A nanobody against a Sel1 repeat from Budvicia aquatica

The starting design was a 124-residue nanobody that sat against a mostly helical surface of its target, a Sel1 repeat from Budvicia aquatica. Every structure and every conclusion about binding here came from computational prediction, not measurement. Residues are numbered sequentially along each chain, without an antibody numbering scheme.

Target sequence: MNNPDINLSTILSDVFKKTSKKAEQGNADEQFHLGIMYVMGHGTDRDFTKARLWFEKAANQDNSLAKTAVAYLDKINPVA

Starting nanobody: EVQLVESGGGLVQPGGSLRLSCAASGRPDYILPAGWYRQAPGKGRELVAGIEYQEGDTGYADSVKGRFTISRDNAKNTLYLQMNSLRPEDTAVYYCAFEVLHITPDGITATDYWGQGTLVTVSS

In CDR1, Tyr30 lay against the target's Phe32, His33 and Ile36, while Leu32 and Pro33 met the target's loop residue His42. CDR2 was more polar: its Glu52 hydrogen-bonded to target His33, and its Glu55 and Asp57 formed salt bridges with target Lys22 and Lys18. In CDR3, Leu101, Ile103, Pro105 and Ile108 covered a largely nonpolar patch that included the target's Ile36, Thr68, Ala69 and Tyr72, and Asp106 paired with target Lys75. The starting design served as the first lead, and each variant was made from the current lead and compared with it.

The first mutation, D29L, replaced a CDR1 aspartate that only grazed the target's Leu65. With this change, binding was likely to be poorer. The leucine found no stable partner, the nanobody shifted, and its framework Leu47 left target Ile6. The aspartate may have helped shape the loop.

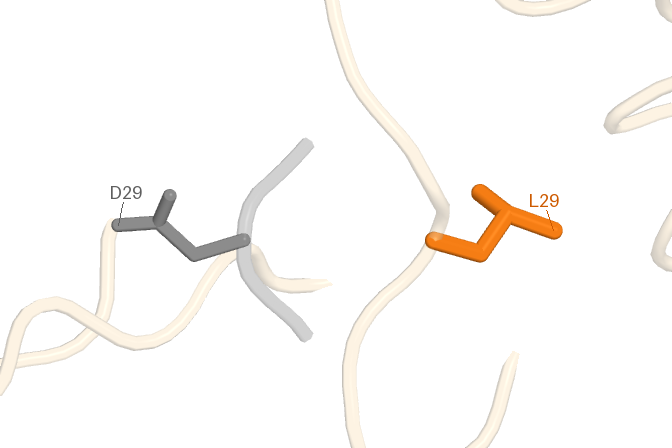
D29L, with the old binder overlaid on the new pose, the old side chain gray and the new one orange; target residues, blue in close-ups, are too distant to appear. Each close-up shows one of several predicted models, with close polar atoms joined by dashes; only those that persist from model to model count as bonds in the text.

D57K reversed the charge of a CDR2 residue that touched target Val15 and paired with target Lys18. It likely made the binder neither tighter nor looser. The lysine lay along the target's Ile11, Asp14 and Val15 and formed a salt bridge with Asp14, while binder Glu55 lost its own bridge. This helix apparently offered a partner for either charge.

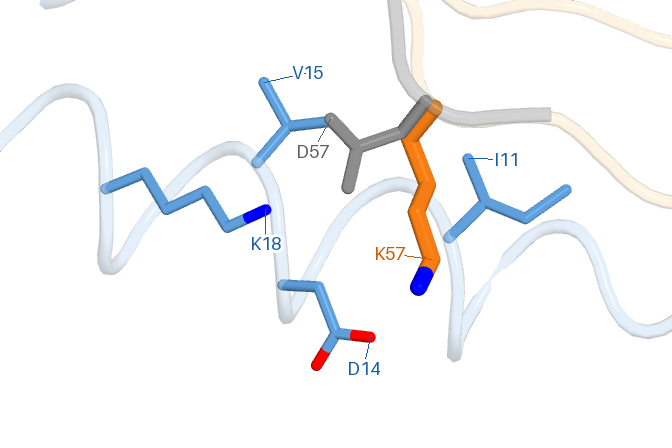
D57K with target Ile11, Asp14, Val15 and Lys18.

L32N put a polar amide in place of the CDR1 leucine resting on target Met40 and His42. Predicted affinity turned out unchanged. The asparagine hardly reached the target, but binder Leu101 now met Met40, perhaps making up the loss.

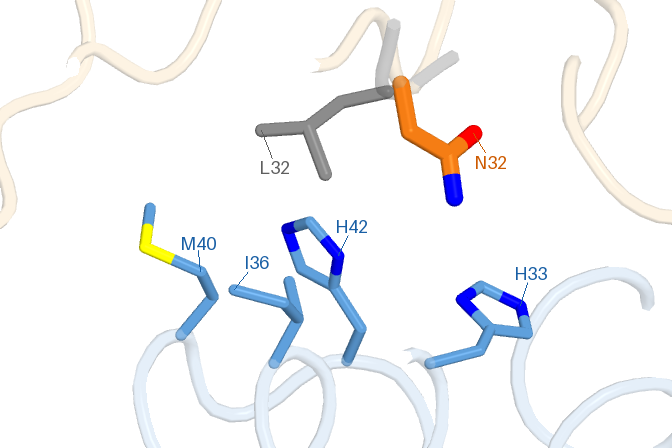
L32N with target His33, Ile36, Met40 and His42.

D29F and Y30S came together in CDR1, where the aspartate had brushed target Leu65 and the tyrosine had covered target Phe32, His33 and Ile36. This variant had lower predicted affinity than the current lead. Neither new residue held a steady contact. Losing the aromatic ring was a plausible cost, but a hydrophobic residue at position 29 had already fared poorly alone, so the blame could not be divided.

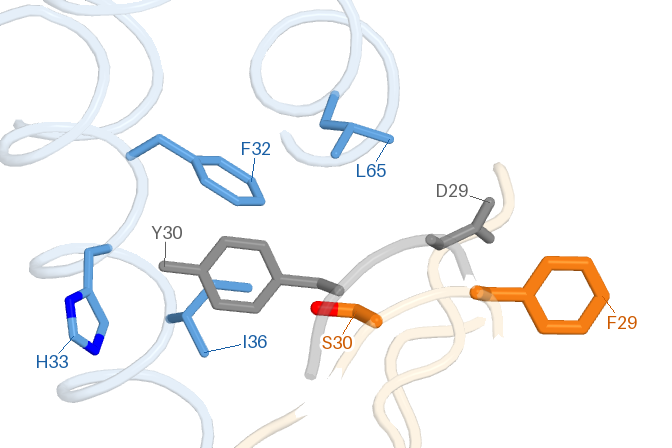
Y30S and D29F with target Phe32, His33, Ile36 and Leu65.

E55R changed a CDR2 glutamate that touched the target's Val15, hydrogen-bonded to its Thr19 and paired with its Lys22, but also sat near its like-charged Glu30. Binding was likely to be comparable. The arginine lay against target Val15 and Lys18 and bridged to Glu30, seemingly trading one favorable charge pair for another.

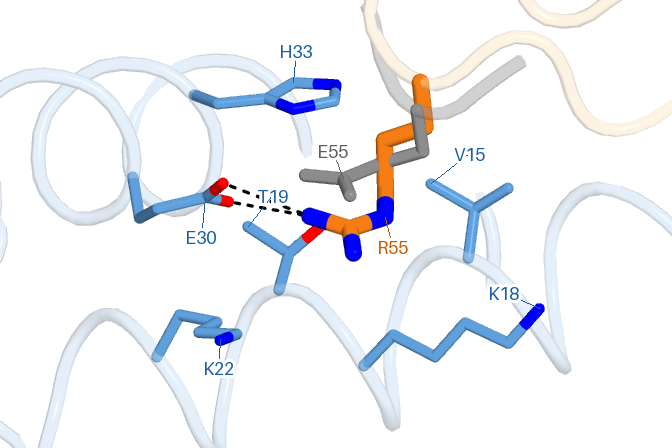
E55R with target Val15, Lys18, Thr19, Lys22, Glu30 and His33.

Y53W enlarged a CDR2 aromatic residue that had no persistent contact with the target. It likely made the nanobody a tighter binder, and this variant became the current lead. The tryptophan had no persistent contact either, so the contacts did not explain the gain. An effect on loop shape was one possibility.

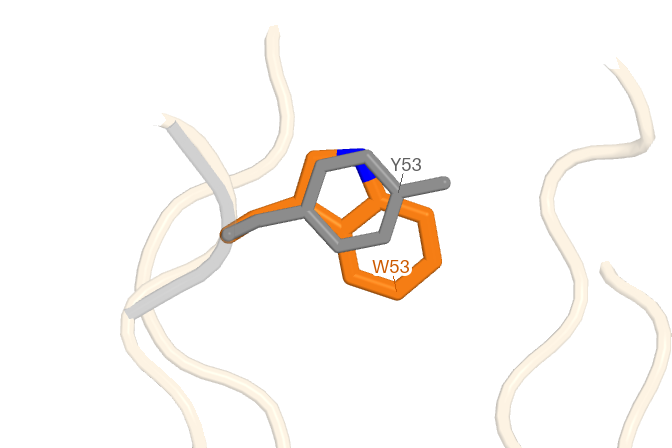
Y53W, with no target residue near enough to be drawn.

P105L replaced the CDR3 proline that sat on target Thr68. Computed affinity came out about the same. The leucine rested on target Ala71, and its backbone hydrogen-bonded to target Lys75, an exchange of contacts that apparently balanced out.

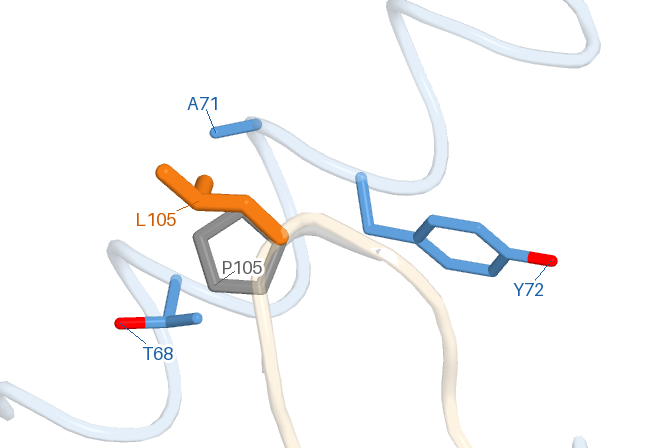
P105L with target Thr68, Ala71 and Tyr72.

E52R reversed the charge of the CDR2 glutamate that touched target Val15 and hydrogen-bonded to target His33. Against the current lead, predicted affinity was far lower. The arginine lay on the target's Leu12 and Val15 without that hydrogen bond, the pose shifted, and binder Glu55 and Asp57 both lost their salt bridges. A long, positive side chain probably could not fit here without dislodging its neighbors.

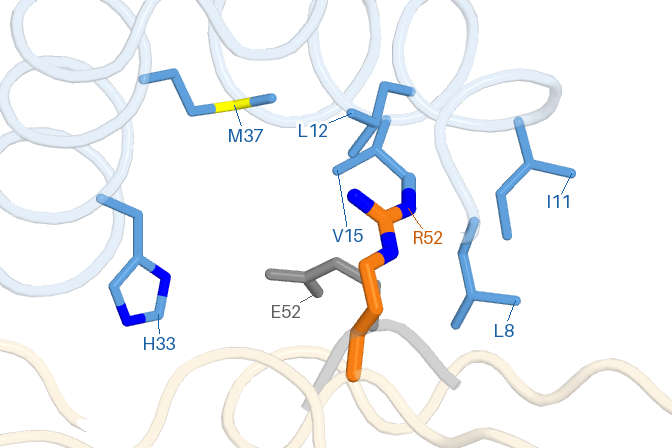
E52R with target Leu8, Ile11, Leu12, Val15, His33 and Met37.

G107A added a methyl group to a CDR3 glycine at the edge of target Tyr72. Binding was expected to be comparable. The alanine also only skimmed Tyr72, so the methyl seemed to be tolerated without adding useful packing.

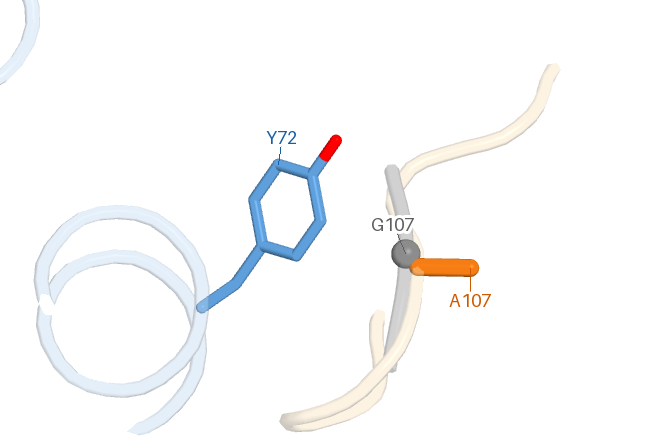
G107A with target Tyr72.

G50S and E52D were combined in CDR2. The glycine had scarcely touched target Leu8 and Ile11, while the glutamate met target Val15 and His33. The pair likely made a looser binder. Binder Ser50 settled against target Leu8 and new framework contacts appeared, but binder Asp52 kept only Val15. The shorter acid may have been unable to reach His33, although neither mutation was tested alone.

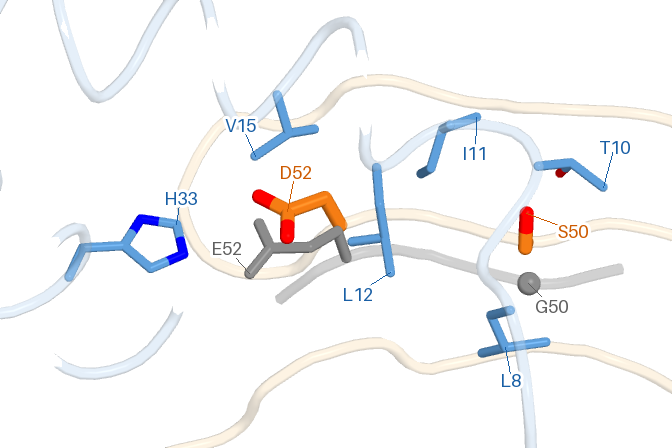
E52D and G50S with target Leu8, Thr10, Ile11, Leu12, Val15 and His33.

P33T and I108N introduced polar groups at the CDR1 proline on target His42 and the CDR3 isoleucine on target Ala69 and Tyr72. Predicted affinity turned out unchanged. The threonine only brushed target Met1, and the asparagine only brushed Tyr72. The contacts did not explain why losing this packing cost so little.

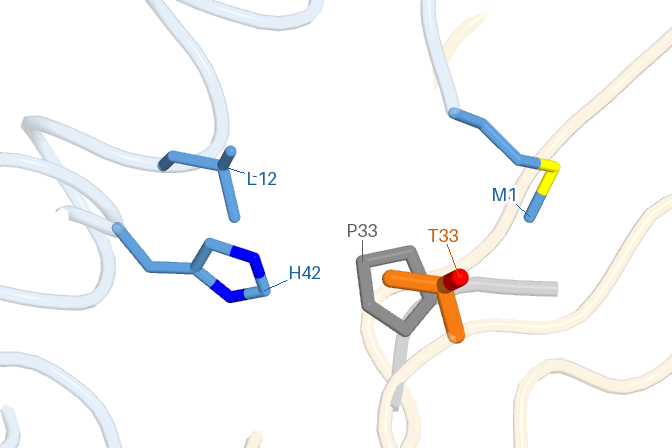
P33T with target Met1, Leu12 and His42.

L32A trimmed the CDR1 leucine, which in the current lead rested on target His42. The variant's predicted affinity was similar to the lead's. The alanine made only glancing contact, and binder Leu101 again picked up target Met40. Together with L32N, this suggested that the leucine was dispensable.

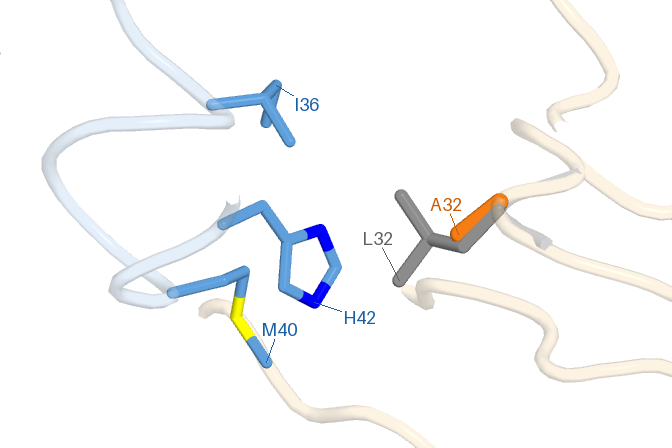
L32A with target Ile36, Met40 and His42.

I108R placed a charge where the CDR3 isoleucine met target Ala69 and Tyr72. Binding was likely to be poorer. The arginine lay against target Val39 and Tyr72 but formed no salt bridge. Since asparagine had been tolerated here in a double mutant, the likely problem was bulk or unpaired charge in nonpolar surroundings.

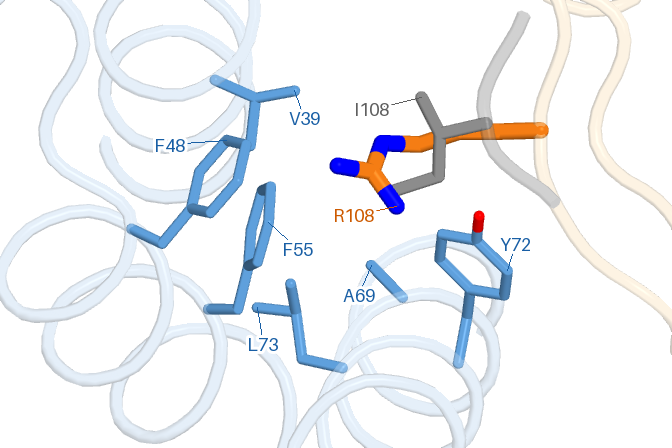
I108R with target Val39, Phe48, Phe55, Ala69, Tyr72 and Leu73.

L101T and P105G shrank the CDR3 residues that sat on target Ile36 and Thr68, respectively. Together they likely made the binder neither tighter nor looser. The threonine met target Met40, and the glycine made only faint contacts. Binder Leu32 and Ile103 took over Ile36, which may have compensated.

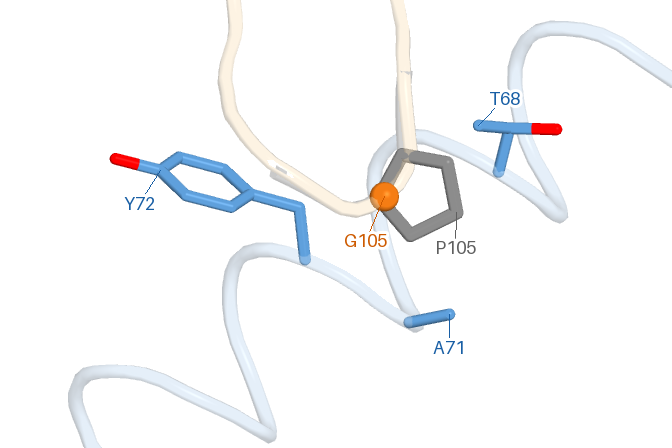
P105G with target Thr68, Ala71 and Tyr72.

D57Y put an aromatic ring in place of the CDR2 aspartate that touched target Val15 and paired with target Lys18. Modelled affinity turned out lower. The tyrosine lay across the target's Asp14, Val15 and Lys18 with no salt bridge. Aspartate and lysine had each found a charged partner here, so packing alone was apparently a poor substitute.

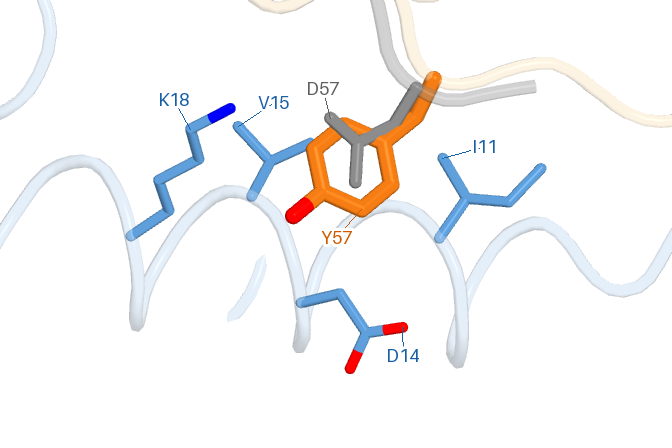
D57Y with target Ile11, Asp14, Val15 and Lys18.

Q54F replaced a CDR2 glutamine that leaned on target His33. This variant had higher predicted affinity and became the current lead, keeping Y53W. The phenylalanine retained His33 and also reached the target's Asp29 and Glu30. A broad, rigid ring probably covered this stretch of helix better than the flexible amide had.

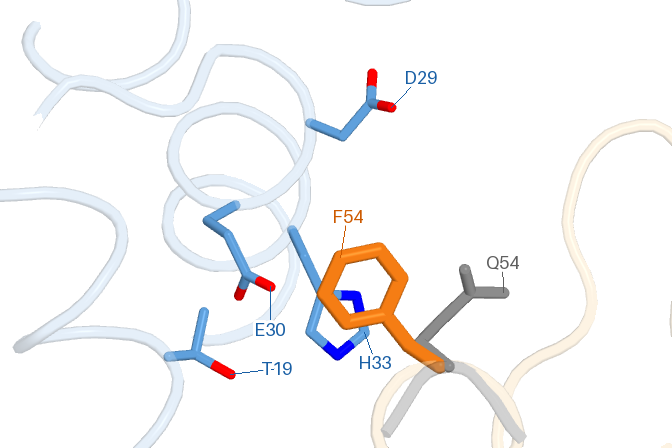
Q54F with target Thr19, Asp29, Glu30 and His33.

P33L and G107A changed the CDR1 proline on target His42 and the CDR3 glycine beside target Tyr72. Binding was likely to be better, and both mutations were kept. The new residues had the same partners as the old, while binder Leu101 gained target Met40 and binder Ile103 lost target Leu65 and Ala69. These shifts offered no clear explanation. G107A alone had made little difference in an earlier lead, but P33L was never tested alone, so the gain belonged to the pair.

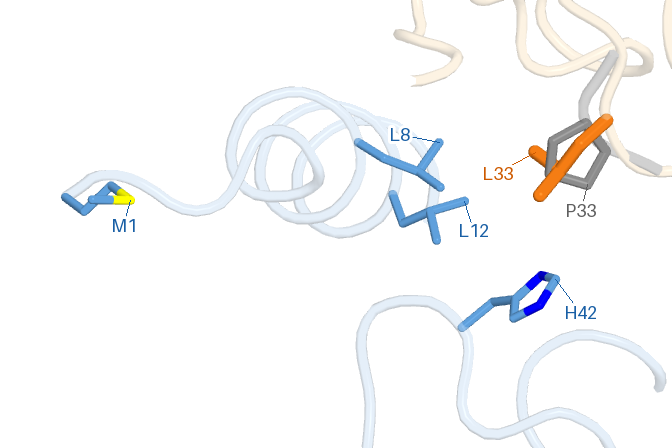
P33L with target Met1, Leu8, Leu12 and His42.

That variant was the best design overall, carrying P33L, Y53W, Q54F and G107A. It had a confidently modelled interface and was predicted to bind far better than the starting design.

Final nanobody: EVQLVESGGGLVQPGGSLRLSCAASGRPDYILLAGWYRQAPGKGRELVAGIEWFEGDTGYADSVKGRFTISRDNAKNTLYLQMNSLRPEDTAVYYCAFEVLHITPDAITATDYWGQGTLVTVSS

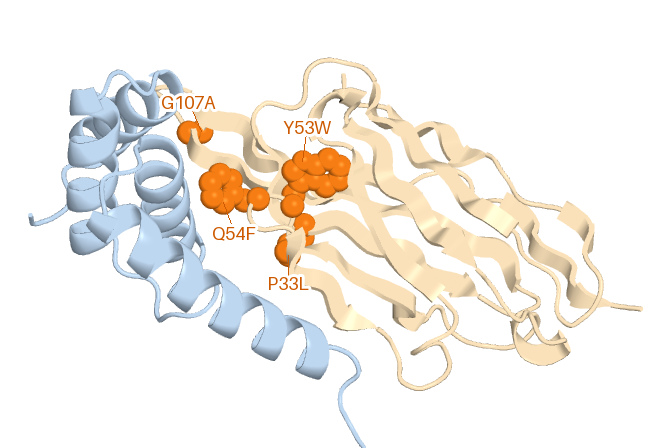
The whole final complex, with the target pale blue, the binder pale orange and the side chains that differ from the start as orange spheres.

For this target, the predictions favored a CDR2 with glutamate at binder position 52 to hydrogen-bond with target His33, phenylalanine at 54 to cover the same histidine, and tryptophan at 53, for reasons that remained unclear. Binder positions 55 and 57 accepted either charge, apparently because the target offered both acidic and basic partners nearby. In CDR1, the favored design kept Asp29, with Tyr30 on target Phe32 and His33, and had Leu33 on target His42, gained together with Ala107 in CDR3. The binder's Leu101, Ile103 and Ile108 supplied nonpolar packing and its Asp106 paired with target Lys75, though Ile103 and Asp106 were never varied. Binder positions 32 and 105 were forgiving.

The predictions argued against arginine at binder position 52 above all, and also against arginine at 108, tyrosine at 57 and leucine at 29. They likewise disfavored the pairs D29F with Y30S and G50S with E52D.